# Which side chains suit the helical face of a DUF4296 domain-containing protein?

What does the binder cover? It lies across a helical surface of the target, between about Met26 and Lys107. Greasy residues such as Met29, Leu81, Ile89 and Leu99 share this surface with charged ones such as Asp33, Asp72, Asp82, Glu86 and Arg106. The target is the DUF4296 domain-containing protein from Solitalea koreensis; the sequence shown may be one domain of it.

Target sequence: MFFLWACKNNKIPADIIPKEKMILMMIDMHYADAYFNREIESDSTLARTNALYKFIFKKYKTDSVQFKHSFDYYAENPEILDNIYEAMIDSVVKKQTVLTKLDLLRKKELEKKLDTLMKKHVDSLARKSFTENRVQNRLMKKDSLKKKDSLKKKDNFKKLVL

What covers it? A 64-residue minibinder, with a loop near its start (Leu6 to His10), helix 1 (roughly Phe12 to Arg22) and a long helix 2 (roughly Lys33 to Leu62).

Starting design: MEREELLREHSFFLFIDELIERFEDDDDDDSSKNKKLLKKLLKNWLKMSLLLQKLSDSMVKLRL

How are the variants judged? Each is compared with the baseline, the best design so far, and replaces it only if it is predicted to bind better. Nothing here was tested in the laboratory: the structures and the effects on binding are all computed.

## 1. R22V + L37G

What if Arg22, late in helix 1, becomes valine and Leu37, early in helix 2, becomes glycine?

Result: Predicted binding is reduced, and the baseline stays. Arg22 formed a salt bridge with the target's Asp72, and Leu37 packed against Pro78. The model settles on no clear placement for the variant. Valine cannot pair with a charge and glycine has no side chain to pack, so both losses may contribute.

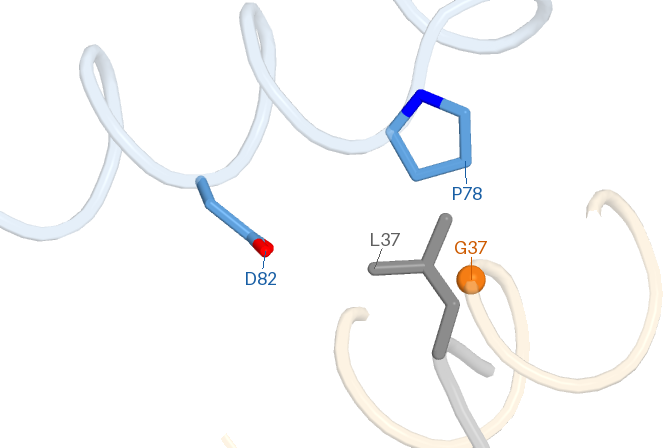
Close-up of L37G near the target's Pro78 and Asp82, with the old side chain in gray, the new one in orange and the target in blue. These views use one predicted model apiece and draw its polar contacts as dashes; some don't hold up in repeat predictions, and the text doesn't count them.

## 2. F13I + L62G

What if Phe13 in helix 1 becomes isoleucine and Leu62, near the end of helix 2, becomes glycine?

Result: This variant comes out behind in the prediction, so the baseline is kept. Phe13 packed against the target's Asn37, while Leu62 covered Leu99, Leu102, Asp103 and Arg106. No reliable new contacts can be read. Losing the whole leucine side chain probably hurts, though the pair does not isolate it.

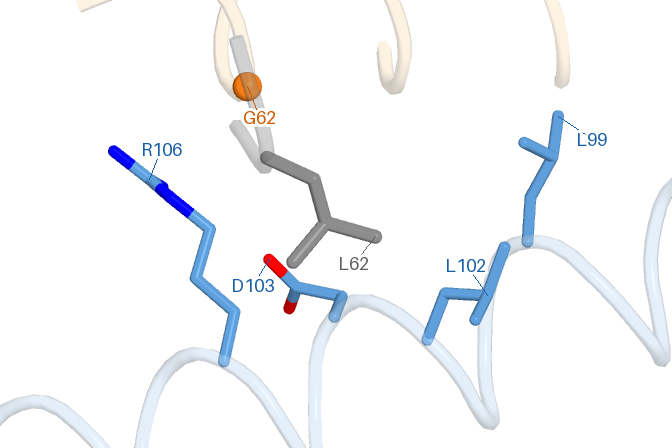
Close-up of L62G with the target's Leu99, Leu102, Asp103 and Arg106.

## 3. F13N + K47I + S58W

What if helix 1 takes asparagine at 13, while helix 2 takes isoleucine at 47 and tryptophan at 58?

Result: The three edits together are expected to reduce affinity; the baseline does not change. Phe13 touched the target's Asn37, Lys47 lay on Ile89, and Ser58 hydrogen-bonded to Gln96 and packed on Leu99. The new pose is unclear. Tryptophan is far bulkier than serine and may not fit, but the blame cannot be assigned.

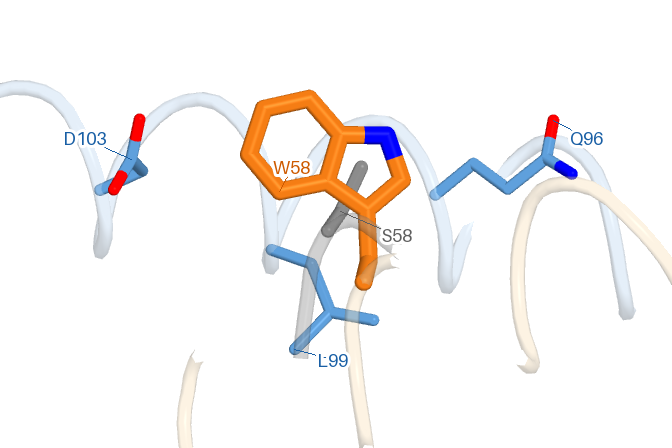
Close-up of S58W with the target's Gln96, Leu99 and Asp103.

## 4. F13Q + S56P + L64E

What if Phe13 becomes glutamine, Ser56 in helix 2 becomes proline, and Leu64 at the chain's end becomes glutamate?

Result: The variant is predicted to impair binding, and the baseline carries on. Phe13 packed against the target's Asn37; Ser56 only grazed Tyr31 and Arg38, and Leu64 only grazed Leu99. The model offers no dependable pose. Proline tends to disturb a helix, which may matter here, but three edits changed at once.

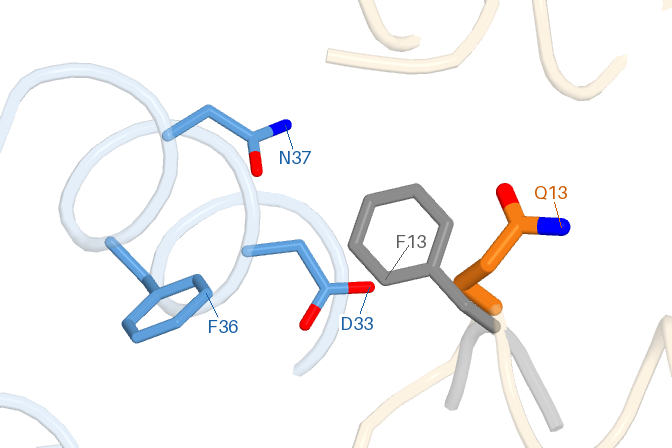
Close-up of F13Q with the target's Asp33, Phe36 and Asn37.

## 5. L51S

What if Leu51, in the middle of helix 2, becomes serine?

Result: Predicted affinity decreases, so the baseline remains. Leu51 packed against the target's Val93, and the variant has no trustworthy placement to compare. As the only edit, it carries the effect alone: a small polar side chain is probably a poor partner for greasy valine.

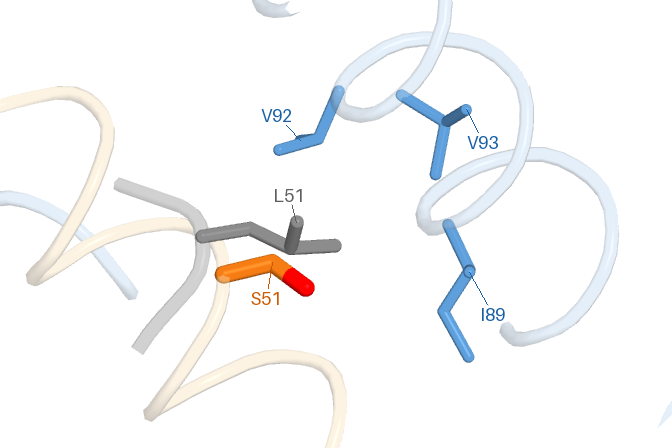
Close-up of L51S with the target's Ile89, Val92 and Val93.

## 6. K40L

What if Lys40, in the first half of helix 2, becomes leucine?

Result: The variant is expected to enhance affinity and becomes the new baseline. Lys40 packed on the target's Asp82 and made salt bridges with Asp82 and Glu86. Leu40 keeps only the packing on Asp82. Elsewhere, Phe13 loses Asn37, Asn44 loses Ile89 and Met48 loses Val92. The listed contacts therefore do not explain the gain.

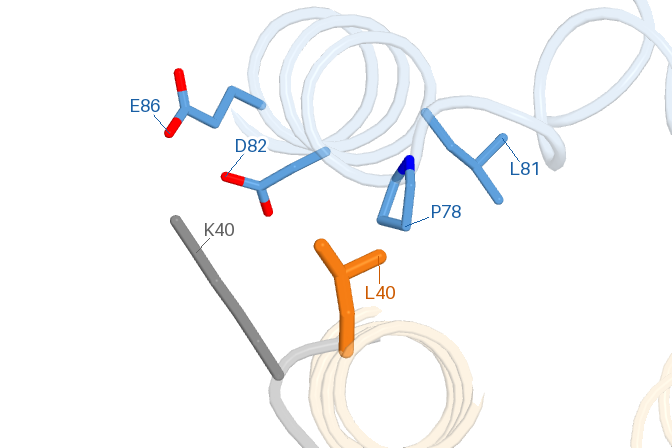
Close-up of K40L with the target's Pro78, Leu81, Asp82 and Glu86.

## 7. K33I + N44F + L55Q

What if three helix 2 positions change: Lys33 to isoleucine, Asn44 to phenylalanine and Leu55 to glutamine?

Result: Predicted binding is greatly reduced, and the baseline holds. Lys33 packed on the target's Pro78. Asn44 hydrogen-bonded to Asp82 and packed on Tyr85. Leu55 packed on Lys95, Gln96 and Leu99, with a backbone hydrogen bond to Gln96. No firm pose replaces these. Polar glutamine may suit Leu99 poorly, but the edits are not separated.

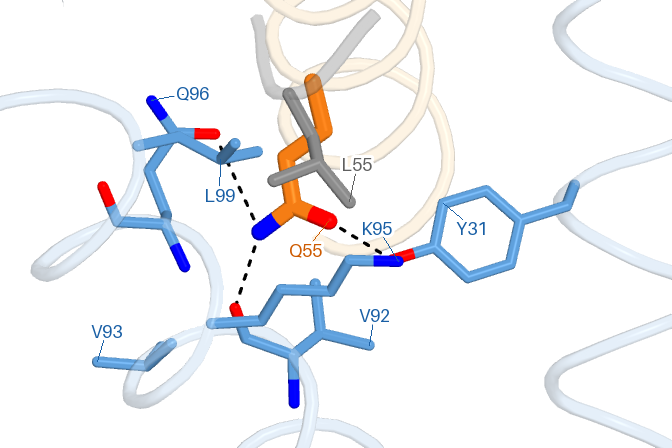
Close-up of L55Q with the target's Tyr31, Val92, Val93, Lys95, Gln96 and Leu99.

## 8. L41M

What if Leu41, on helix 2, becomes methionine?

Result: The variant falls far behind in the prediction, leaving the baseline in place. Leu41 packed against the target's Leu81, and the model finds no convincing arrangement for the methionine. Both side chains are greasy, so the contacts do not account for so large a drop.

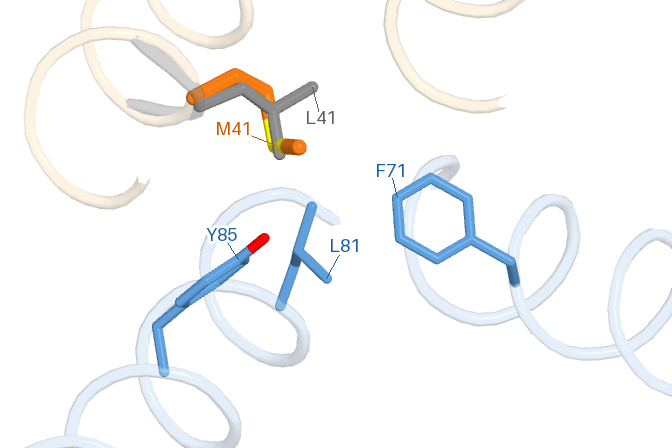
Close-up of L41M with the target's Phe71, Leu81 and Tyr85.

## 9. K47R

What if Lys47, midway along helix 2, becomes arginine?

Result: The variant comes out ahead in the prediction and is carried forward as the baseline. Lys47 packed on the target's Ile89; Arg47 keeps that contact and adds a salt bridge with Glu86. Elsewhere, Lys33 swaps packing on Pro78 for a salt bridge with Glu76, and Leu40 gains Pro78. The added charge pairing plausibly helps.

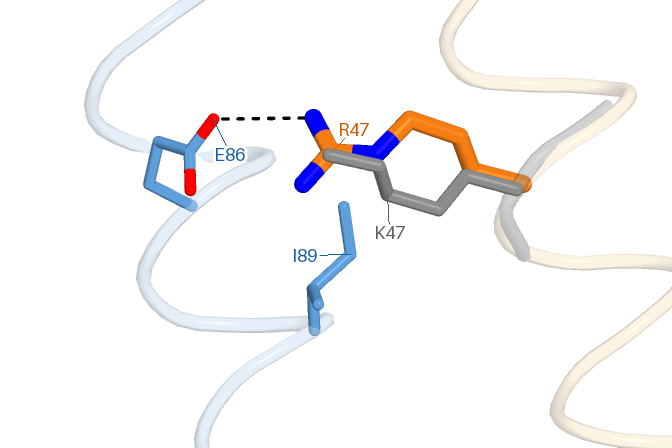
Close-up of K47R with the target's Glu86 and Ile89.

## 10. L52A

What if Leu52, in helix 2, is cut back to alanine?

Result: This edit is predicted to impair binding, and the baseline is unchanged. Leu52 packed on the target's His30, Tyr31 and Val92; Ala52 keeps only His30. Some neighbors gain contacts, with Asn44 hydrogen-bonding to Asp82 and Leu55 reaching Tyr31, while Leu40 loses Leu81 and Leu55 loses Gln96. The smaller side chain probably covers too little on this baseline.

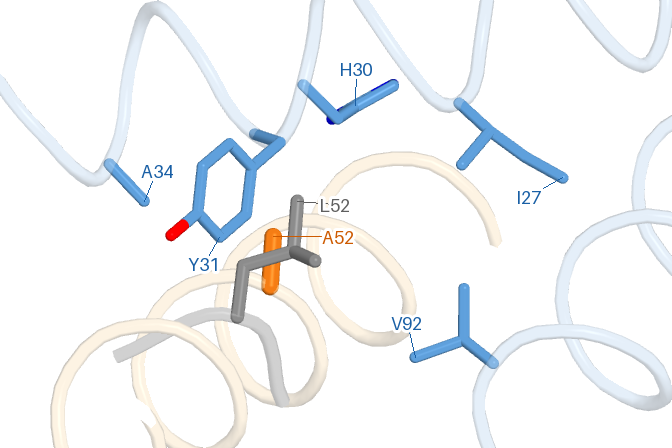
Close-up of L52A with the target's Ile27, His30, Tyr31, Ala34 and Val92.

## 11. L7T + L37I + S58G

What if Leu7 in the loop becomes threonine, while helix 2 takes isoleucine at 37 and glycine at 58?

Result: Predicted affinity increases, and this variant is the new baseline. Thr7 now just brushes the target's Leu46 and Asn50. Ile37 holds Ala75 and adds Pro78. Gly58 gives up the hydrogen bond to Gln96 and most of the packing on Leu99. Phe12 gains Met26, Met29 and a backbone hydrogen bond to Asp33, while Trp45 loses His30. Phe12's new contacts may outweigh the losses, but no single edit can be credited.

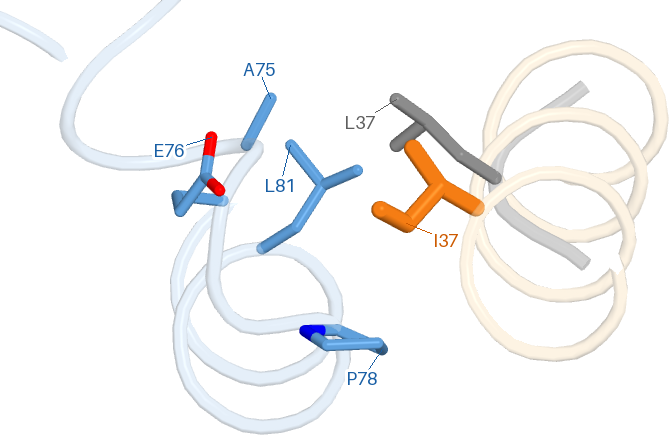
Close-up of L37I with the target's Ala75, Glu76, Pro78 and Leu81.

## 12. L41I + S56V

What if helix 2 takes isoleucine at 41 and valine at 56?

Result: The pair is predicted to improve binding and moves forward as the baseline. Ile41 keeps the target's Leu81 but loses Phe71 and Tyr85. Ser56 hardly met the target, whereas Val56 packs on Tyr31, Ala34 and Tyr35. Gln53 also gains a side-chain hydrogen bond to the backbone of Ala34. Valine's greasy contacts are a likely help, though the edits came together.

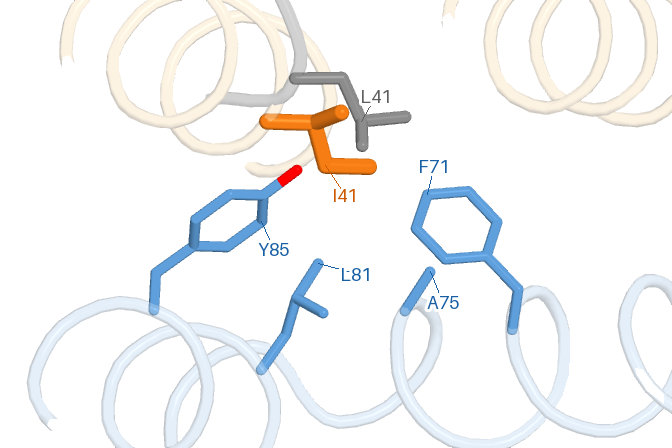
Close-up of L41I with the target's Phe71, Ala75, Leu81 and Tyr85.

## 13. N34K + L52A + L55V

What if helix 2 takes lysine at 34, alanine at 52 and valine at 55?

Result: Binding is predicted to be better, so this variant becomes the baseline. Position 34 has no lasting target contact before or after. Ala52 keeps the target's His30 and Tyr31 but loses Val92. Val55 retains every contact of Leu55, on Tyr31, Lys95, Gln96 and Leu99. Phe15 gains Tyr53, while Phe12 loses a backbone hydrogen bond to Tyr53 and Leu62 loses Leu99. These contacts do not clearly explain the gain.

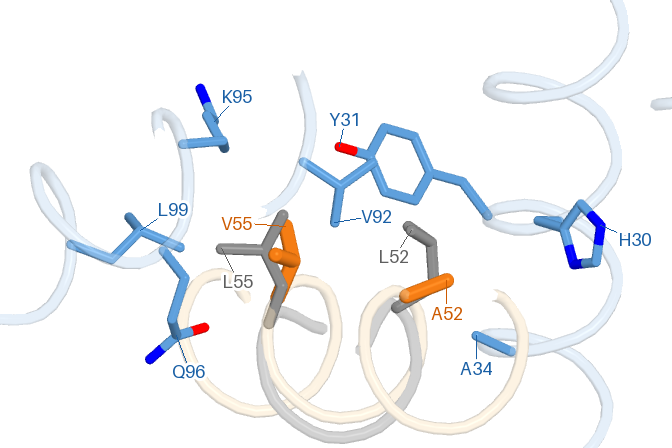
Close-up of L55V and L52A with the target's His30, Tyr31, Ala34, Val92, Lys95, Gln96 and Leu99.

## 14. V60G

What if Val60, near the end of helix 2, becomes glycine?

Result: The edit is expected to reduce affinity by a large margin, and the baseline stands. Val60 packed on the target's Arg38; Gly60 has no steady contact. Leu6 also loses Ala47, Thr7 its backbone hydrogen bond to Asn50, and Phe15 loses Tyr53. Removing the side chain probably costs more than its one contact suggests.

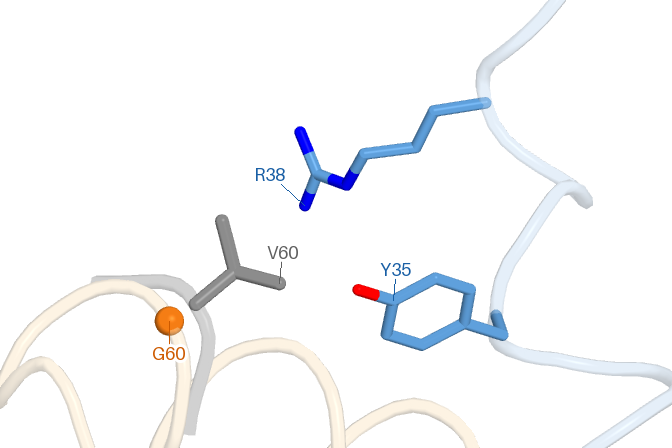
Close-up of V60G with the target's Tyr35 and Arg38.

## 15. R8E + L40K

What if Arg8 in the loop becomes glutamate and Leu40 in helix 2 returns to lysine?

Result: The variant comes out behind in the prediction; the baseline is retained. Arg8 made a salt bridge with the target's Asp33 and packed on Phe36. Glu8 instead sits near Asp33 with the same negative charge, a likely repulsion. Lys40 regains salt bridges with Asp82 and Glu86 but loses Pro78. The two effects cannot be separated.

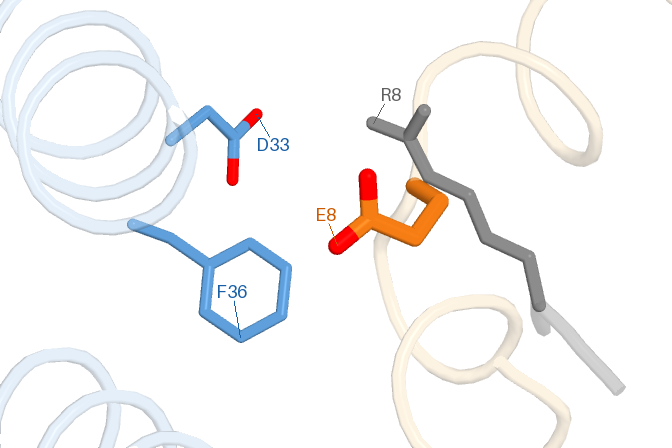
Close-up of R8E with the target's Asp33 and Phe36, the old binder laid onto the new pose.

## 16. R8K + K33P

What if Arg8 becomes lysine and Lys33, at the start of helix 2, becomes proline?

Result: Predicted binding is reduced, so the baseline is kept. Lys8 holds neither the target's Asp33 nor Phe36, and Pro33 loses a faint touch on Glu76. Phe15 gains Phe71 and Leu19 gains Ala75, but Thr7 and Glu9 lose backbone hydrogen bonds to Asn50. Lysine keeps the positive charge, so charge alone seems not to secure position 8.

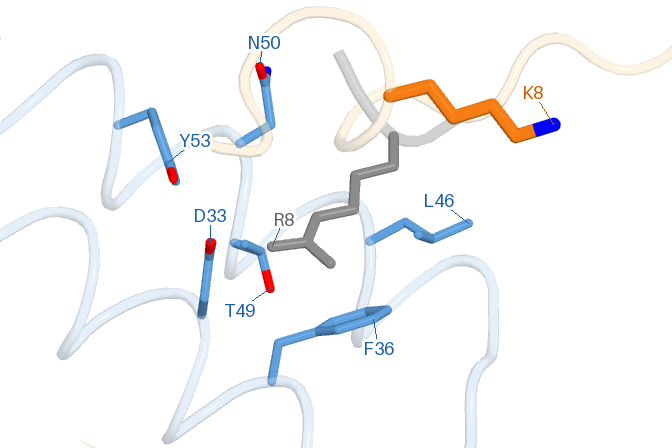
Close-up of R8K with the target's Asp33, Phe36, Leu46, Thr49, Asn50 and Tyr53.

## 17. R8M + F15T + L40K

What if Arg8 becomes methionine, Phe15 in helix 1 becomes threonine, and Leu40 becomes lysine?

Result: The trio is predicted to impair binding, and the baseline does not move. Met8 packs on the target's Phe36, Leu46 and Thr49 but cannot pair with Asp33. Thr15 touches only Phe71, where Phe15 covered Met29, Tyr53, Phe67 and Lys68. Lys40 regains a salt bridge with Asp82 and loses Pro78. The smaller, more polar threonine may contribute, but its share is unknown.

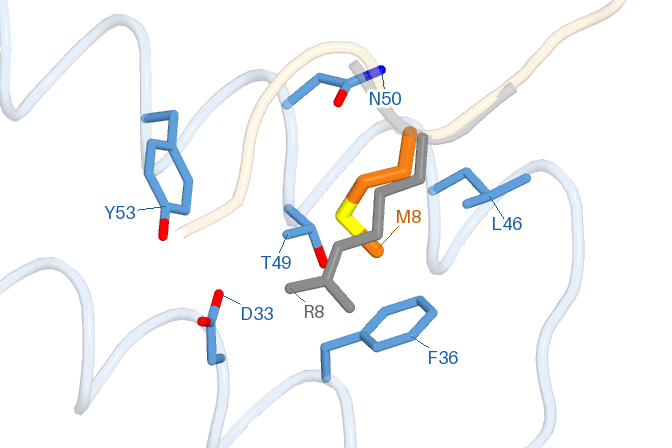
Close-up of R8M with the target's Asp33, Phe36, Leu46, Thr49, Asn50 and Tyr53.

## 18. K54Q

What if Lys54, in helix 2, becomes glutamine?

Result: Predicted binding is essentially unchanged, and the baseline is not replaced. Both side chains only skim the target's Gln96, and Phe12 loses Phe71. A position with so little contact probably has little influence.

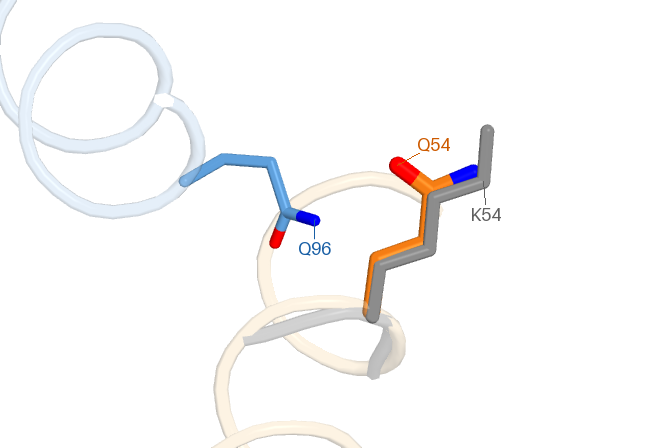
Close-up of K54Q with the target's Gln96.

## Which design comes out on top?

The variant from question 13 is the overall best, and is predicted to bind far better than the starting design.

Final design: MEREELTREHSFFLFIDELIERFEDDDDDDSSKKKKILKLILKNWLRMSLLAQKVVDGMVKLRL

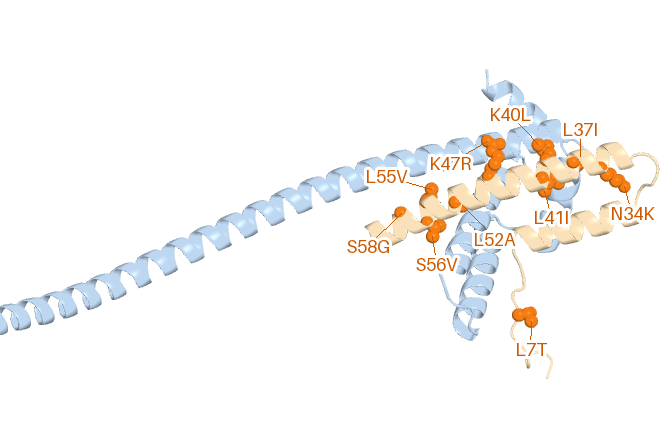
The whole final complex, with the target in pale blue, the binder in pale orange and the side chains that differ from the start as orange spheres.

## What does this target want from a binder?

The predictions favor a greasy stripe along helix 2. Position 51 wants leucine rather than serine, and position 60 needs its valine rather than glycine; both were tested alone. Position 41 accepts leucine or isoleucine, but methionine fares far worse. At 55, leucine and valine both serve, while glutamine appears only in a much weaker trio. Position 52 depends on context: alanine alone is unfavorable, yet it belongs to a favorable trio.

Where does charge help? Arginine at 47, beside the target's Glu86 and Ile89, is favored over lysine. Arginine at 8 pairs with Asp33 and packs on Phe36; glutamate, lysine and methionine there all appear in weaker variants, each with other edits. Arg22 facing Asp72 also looks worth keeping, on similarly shared evidence. More charge is not always better: at 40, leucine beats lysine despite fewer salt bridges.

What should be avoided? The predictions speak against trimming or adding polarity where the binder meets greasy target residues, and they give reason for caution about negative charge near Asp33. Glycine is not always harmful, since it appears at 58 in a favorable trio. Position 54 seems free to vary between lysine and glutamine.